How does a binder grip a surface where oily and polar groups lie side by side? This site on a bacterial alpha-ribazole phosphatase mixes hydrophobic side chains with charges, hydroxyls and exposed loop backbone. Covering the oily groups is generally favorable, but any polar group buried along with them needs a partner to replace the water it loses.

The target sequence: MKELYLMRHGQTLFNTLNKIQGWCDSPLTELGKSQARLAGEMLHAIPFDHYYCSTAERSSDTLELVAPGASYTRLKGLKERYFSVFEGESESLNPAMADYDAVFTKYGGESGEDVARRVVTTLTEIMEKPDHQCVLAVSHAGACMTFLGRWINPEQVLQDRRFSNCAVLHFTYDQGNFTFVEMLNIDGVKEHE

The starting design, a helical minibinder of 89 residues: SSEEEEAENQRILEAVLEVLIPIFDEIFGNEELSDEEAHEKFKKHYRKYTKDLNPKVKMEVFRVIFTKMALKLVDADFEEVRDMADRLQ

Here is the predicted structure of the unmutated complex.
């Protein structure tokens, strides 16, 4: 049974400023870097054989702190939702969830289905490779939640929690099907001082 | 408690939107009004029902009304909708 660990990047400047961050980018904060290092401690015993991230710098910077020295591949298919003219705007402009697709696509952004389709395609292609038994992939909050929603109701997983920075969704993969196992988070994990 | 505060905020939000959404639909659905006339008419109601709200509730009301403007004003670009929404406040 193949294993996928799908992580949200660490905290960024735009996360702290409550700005919409899809294809636009901002650097990891010092907390974001600490989160990534803690995630590395949490995952250190897992025998990952391949590493991926999106093409966003916040994604690759996170991965480099989670798995220092690992070779990795950047993939456009793992990018966050494209928000078009909303990129960099205040999160106060985020519509209610029911209107997300209608508002963002009106101005040239991606729908949730657009994101799900490319993320599922990308992760399926990764997991179909014969030498890929245990994979770590770093992506983004919206992309991860949209992917999760293809396999299980996200409300059952989150139970009123948010999908936090450097949280990890663990799946098994078999013959085109991802099965959700658990969500891992860095709460209570301590870095060696 | 924080849970009691969030529940009260949600109740206030629902009450305000229960008033403002029908008013929005009536004013912006009136084909005899230009977008600017509709805006000036709605602005008075928006300010009346939002002036005493705490910042969190006020922000949520703004999100809902901005969304309705974006979907209703089909010929307006993002900057025009943003400007109209900002001028409500």
């Amino acid at each position: 049974m193949k294993e996928l660990y799908l992580m949200r990047h660490g905290q960024t400047l735009f996360n702290t400023l409550n700005k919409i961050q899809g294809w636009c980018d901002s650097p990891l904060t010092e907390l974001g870097k600490s989160q990534a290092r803690l995630a590395g401690e949490m995952l250190h015993a897992i025998p990952f054989d391949h590493y991926y991230c999106s093409t966003a710098e916040r994604s690759s910077d996170t991965l480099e702190l989670v798995a220092p020295g690992a070779s990795y591949t950047r993939l456009k298919g793992l990018k966050e939702r494209y928000f078009s003219v909303f990129e960099g705007e205040s999160e106060s402009l985020n519509p209610a969830m029911a209107d997300y697709d209608a508002v963002f696509t009106k101005y040239g952004g991606e729908s949730g289905e657009d994101v799900a389709r490319r993320v599922v395609t990308t992760l399926t292609e990764i997991m179909e490779k014969p030498d890929h038994q245990c994979v770590l992939a770093v992506s983004h909050a919206g992309a991860c939640m949209t992917f999760l929603g293809r396999w299980i109701n996200p409300e059952q997983v989150l139970q009123d929690r948010r999908f936090s920075n450097c949280a990890v969704l663990h799946f098994t993969y078999d013959q085109g099907n991802f099965t959700f196992v658990e969500m891992l988070n860095i709460d209570g994990v301590k870095e060696h001082e | 408690s924080s849970e009691e505060e969030e529940a009260e905020n949600q109740r206030i939000l629902e009450a305000v939107l229960e008033v403002l959404i029908p008013i929005f639909d009536e004013i912006f659905g009136n084909e005899e009004l230009s977008d600017e006339e509709a805006h000036e008419k709605f602005k008075k109601h928006y300010r009346k029902y939002t002036k005493d709200l705490n910042p969190k509730v006020k922000m949520e009301v703004f999100r809902v009304i901005f969304t309705k403007m974006a979907l209703k004003l089909v010929d307006a670009d993002f900057e025009e909708v943003r400007d109209m929404a900002d001028r409500l406040q």

All structures and binding outcomes here are computational estimates, and none has been measured. Each mutant is made from, and compared with, the best design so far, called the reference.

## Position 73

What happens if we change L to Q at position 73, in a binder loop? Predicted binding stays about the same, and we keep the starting design. Both residues hydrogen-bond to target K106 through their backbone, which probably explains why swapping the side chain matters so little.

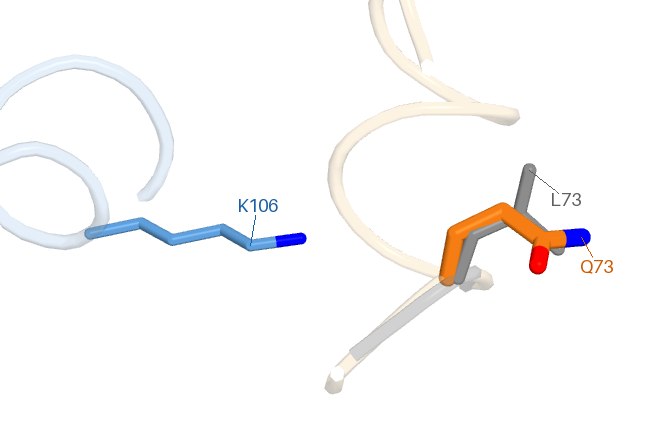
L to Q at position 73 beside target K106, with the old side chain in gray, the new one in orange and the target in blue. Dashes in these pictures mark polar contacts in a single prediction; the description keeps to bonds found in a majority of the models.

## Position 71

How about L to V at position 71, on the binder's third helix? This mutant is predicted to bind worse. L71 rests against target A102 and V103, whereas the valine version has no dependable placement. Valine may be too short to reach them, and it is also less suited to a helix.

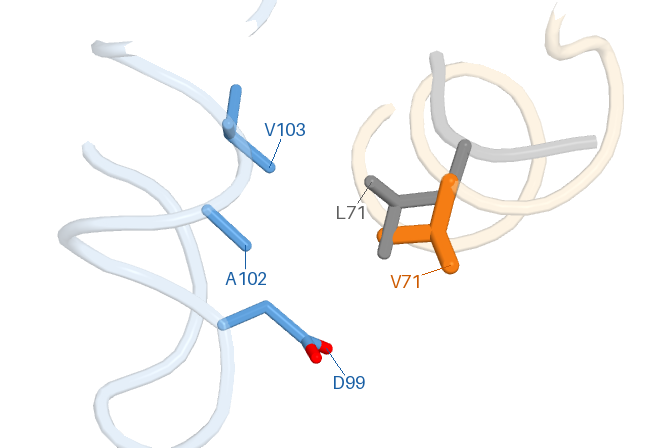
L to V at position 71, with target D99, A102 and V103.

## Position 63

On the same helix, what does R to I at position 63 do? The modelled interaction gets weaker. R63 lies against target S92, and the mutant's binding geometry is uncertain. A long, flexible side chain with a polar tip plausibly suits this polar neighborhood better than a stubby hydrocarbon.

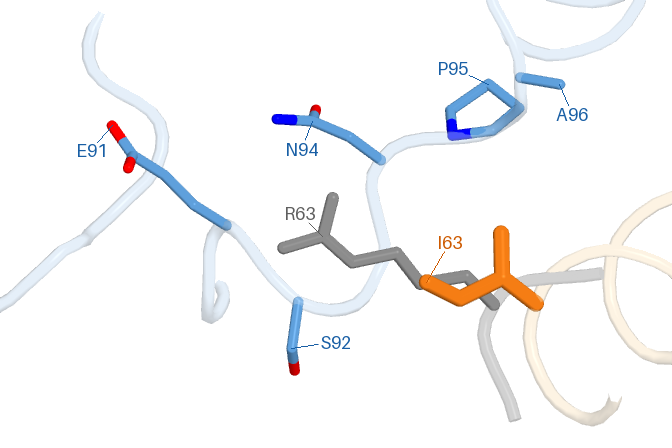
R to I at position 63, beside the target stretch from E91 to A96.

## Position 62

What would you expect one residue earlier, from F to V at position 62? The edit is predicted to diminish binding greatly. The F62 ring meets target L93, and with valine no convincing complex emerges. Both side chains are oily, so the likely loss is size and reach.

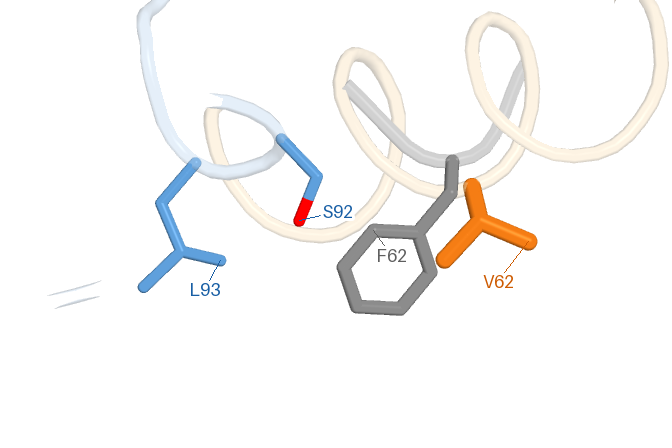
F to V at position 62, laid onto the reference pose, with target S92 and L93.

## Position 71 again

Does L to Q at position 71 fare any differently from valine? It too is inferior to the reference by the score. Its contacts cannot be assigned reliably, but glutamine offers a polar amide where leucine touched target A102 and V103. Length alone seems insufficient for this greasy patch.

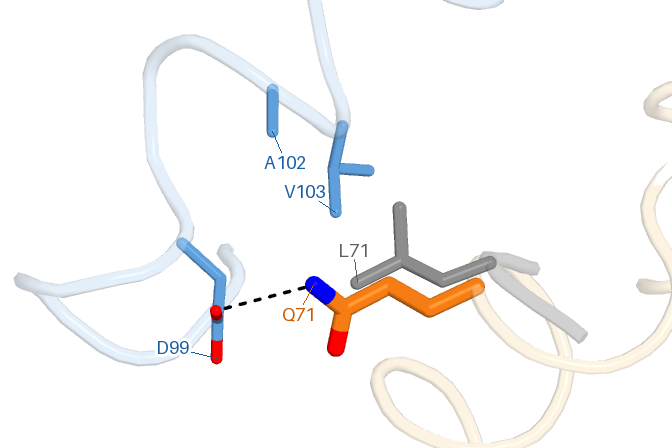
L to Q at position 71, near target D99, A102 and V103.

## Position 67

What follows from T to K at position 67, also on the third helix? The modelled interaction gets far weaker. T67 sits against target P95 and D99. You might expect lysine to pair with that aspartate, yet the mutant finds no well-defined fit, perhaps because there is too little room for so long a side chain.

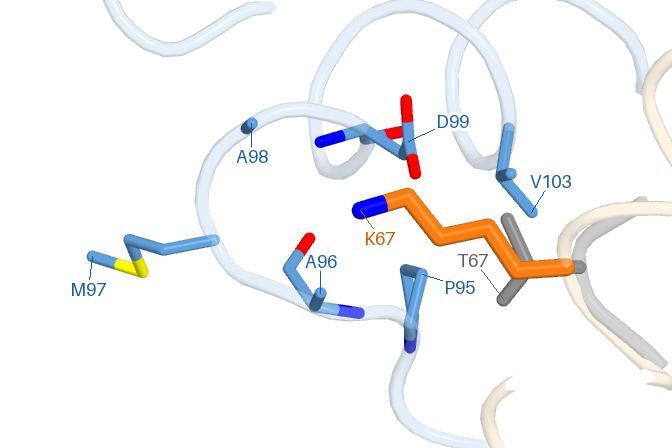
T to K at position 67, overlaid on the reference pose, with target residues including P95, A96 and D99.

## Position 66

How does F to L at position 66 compare, trading one hydrophobic residue for another on this helix? It is predicted to bind much worse. F66 spans target F86 and L93, while the leucine mutant's placement is unresolved. A broad, flat ring may be needed to cover both.

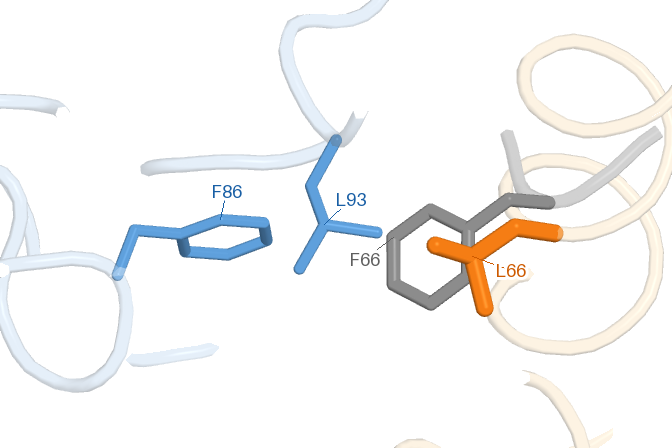
F to L at position 66, set onto the reference pose beside target F86 and L93.

## Position 67 again

And T to S at position 67, which removes a methyl group? This is predicted to boost binding greatly, and the mutant becomes the reference. Where threonine touched target P95 and D99, serine keeps the D99 contact and hydrogen-bonds to the backbone of target A96.

Its neighbors gain as well: binder R63 hydrogen-bonds to the backbone of target E91, and binder V64 and A70 meet target A96 and V103, respectively. Together with the lysine result, this suggests a tight spot where a small side chain lets the whole helix settle.

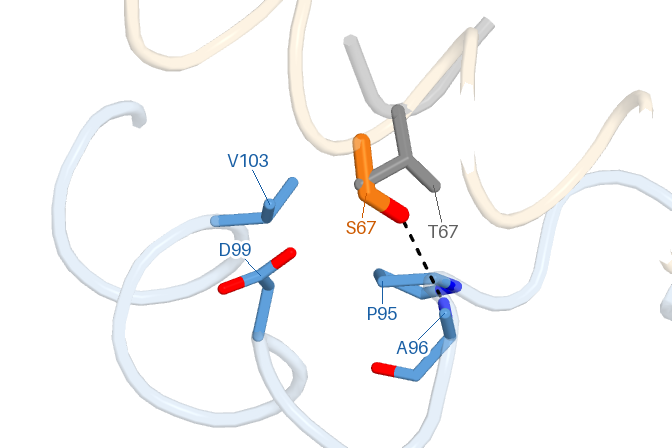
T to S at position 67, among target P95, A96, D99 and V103.

## Another side chain at 71

With S67 in place, what comes of L to W at position 71? The mutant is far inferior by the score. Leucine now contacts target D99 as well as A102 and V103, while tryptophan yields no trustworthy arrangement. Its double ring may be too bulky. Since smaller, more polar and larger replacements all lose, leucine appears to match in both shape and chemistry.

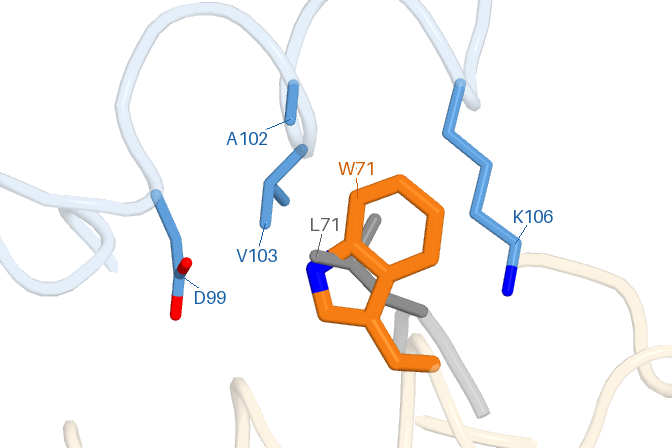
L to W at position 71, with target D99, A102, V103 and K106.

## Position 77

What about D to I at position 77, in the loop before the binder's fourth helix? Predicted binding falls sharply. D77 only grazes target Y107, and the mutant cannot be placed with confidence. So faint a contact does not explain so large a loss.

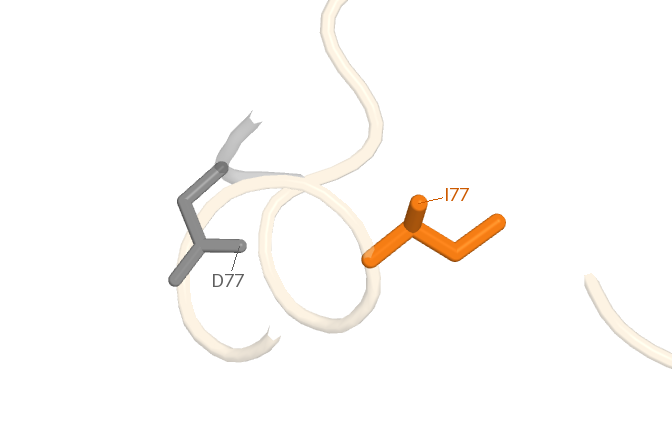
D to I at position 77, superimposed on the reference pose, with no target residue near enough to draw.

## Position 5

Does E to D at position 5, on the first helix, make a difference? The two designs are about level by the score, so E5 stays. Neither residue makes a lasting contact with the target, and the negative charge is preserved.

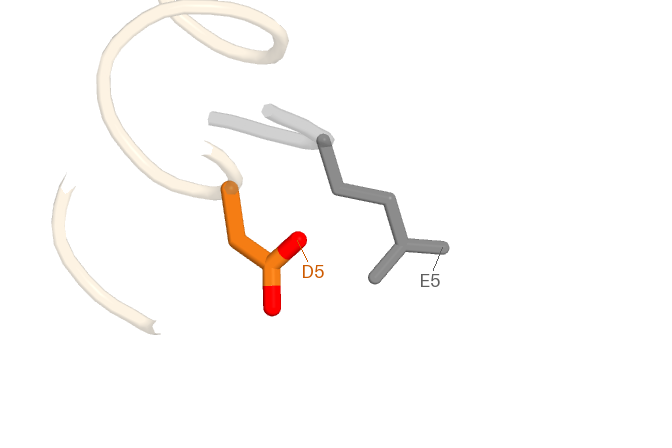
E to D at position 5, with no target residue in drawing range.

## Position 82

On the fourth helix, how does R to F at position 82 turn out? It is predicted to diminish binding severely. R82 forms a salt bridge with target E89 and leans on target L93. Where the mutant would sit is unclear, but a phenyl ring cannot replace the charge pairing, which is probably part of the cost.

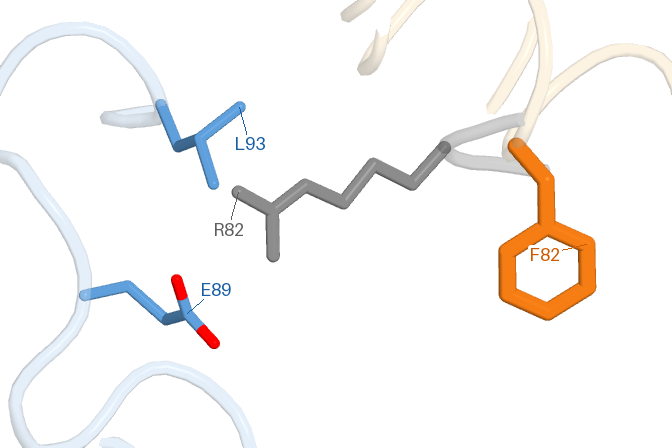
R to F at position 82, placed on the reference pose, with target E89 and L93.

## Position 78

What is your guess for F to I at position 78, on that same helix? The modelled interaction gets weaker. F78 covers target V85, F86 and Y107; isoleucine keeps V85 and F86 but trades Y107 for E89.

Elsewhere, binder A70 gains a backbone hydrogen bond to target Y107, and binder E79 no longer sits close to the like charge of target E89. Apparently neither change makes up for losing the ring.

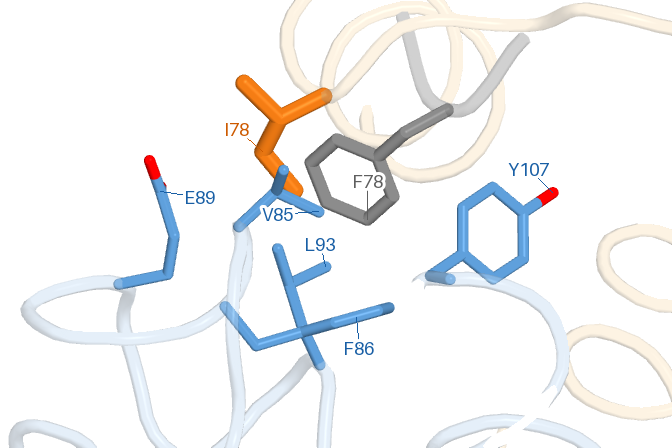
F to I at position 78, facing target V85, F86, E89, L93 and Y107.

## Position 77 again

Back in the loop, what does D to P at position 77 bring? This mutant is superior by the score and becomes the reference, carrying S67 along. Proline, like aspartate, only brushes target Y107, but the close approach of binder E79 to target E89 disappears.

Removing the charge at 77 is unlikely to be the whole story, because isoleucine does that too. Proline restricts the backbone, and may set up the fourth helix in a way that eases repulsion between the glutamates.

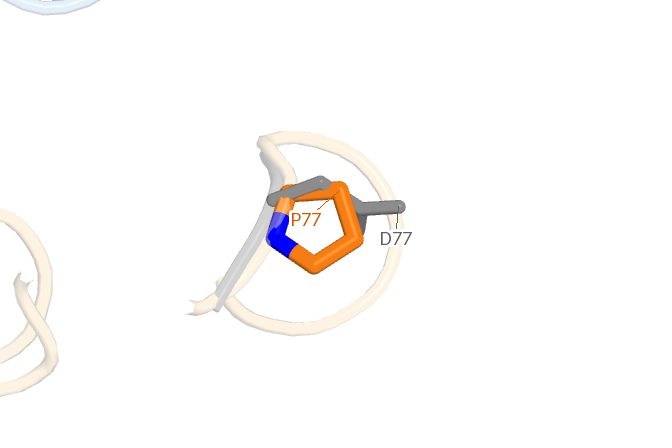
D to P at position 77, with no target residue close enough to show.

## Position 78 again

Next to that proline, how does F to L at position 78 perform? It is predicted to bind worse, so F78 remains. Leucine still reaches target V85, F86 and Y107, but not E89. Binder R63 picks up target A96, while binder F62 loses target L93. With both aliphatic replacements falling short, the ring's shape seems to matter beyond simply touching Y107.

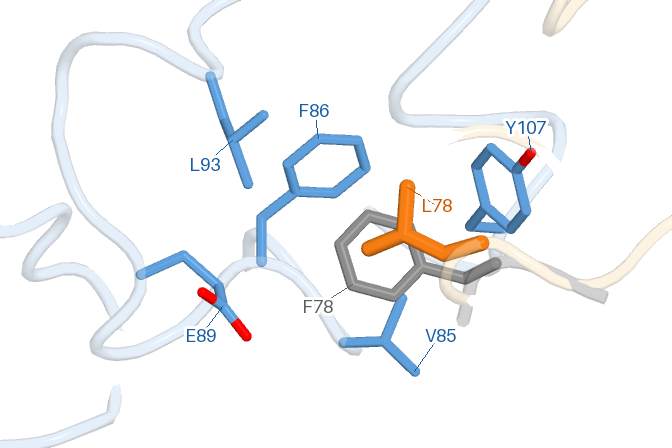
F to L at position 78, with target V85, F86, E89, L93 and Y107.

## Position 86

Farther along the fourth helix, what results from D to Y at position 86? The modelled interaction gets stronger, and the edit is kept. Aspartate has no consistent partner, whereas tyrosine hydrogen-bonds to target S92 and lies against target L93. Binder F62 also gains contact with target S92. A ring tipped with a hydroxyl seems well matched to these adjacent oily and polar residues.

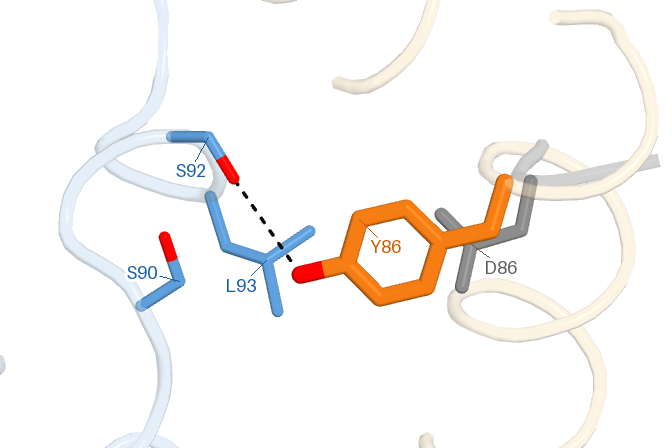
D to Y at position 86, near target S90, S92 and L93.

## What this target wants

The best design overall combines S67, P77 and Y86. It is predicted to bind far better than the start, with a confidently modelled interface.

Its sequence: SSEEEEAENQRILEAVLEVLIPIFDEIFGNEELSDEEAHEKFKKHYRKYTKDLNPKVKMEVFRVIFSKMALKLVDAPFEEVRDMAYRLQ

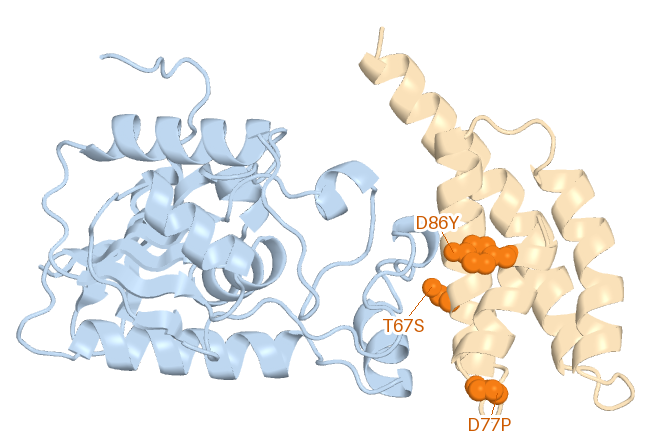
The whole final complex, with the target in pale blue, the binder in pale orange and the side chains that differ from the start as orange spheres.

The predictions favor a hydrophobic core presented by the binder's third and fourth helices. Aromatic rings at binder positions 62, 66 and 78 together cover target V85, F86, L93 and Y107, while a leucine at 71 fits target A102 and V103.

Around that core, they favor well-placed polar groups: a small serine at 67 and an arginine at 63 to bond with target backbone, an arginine at 82 for target E89, and a tyrosine at 86 for target S92 and L93. Proline is preferred at binder position 77, possibly for its backbone shape, and position 73 reaches target K106 through its backbone with either leucine or glutamine.

The same predictions argue against replacing the core rings with aliphatic side chains, putting lysine at 67 or isoleucine at 77, changing the size or polarity of L71, and trading either interface arginine for a hydrophobic residue.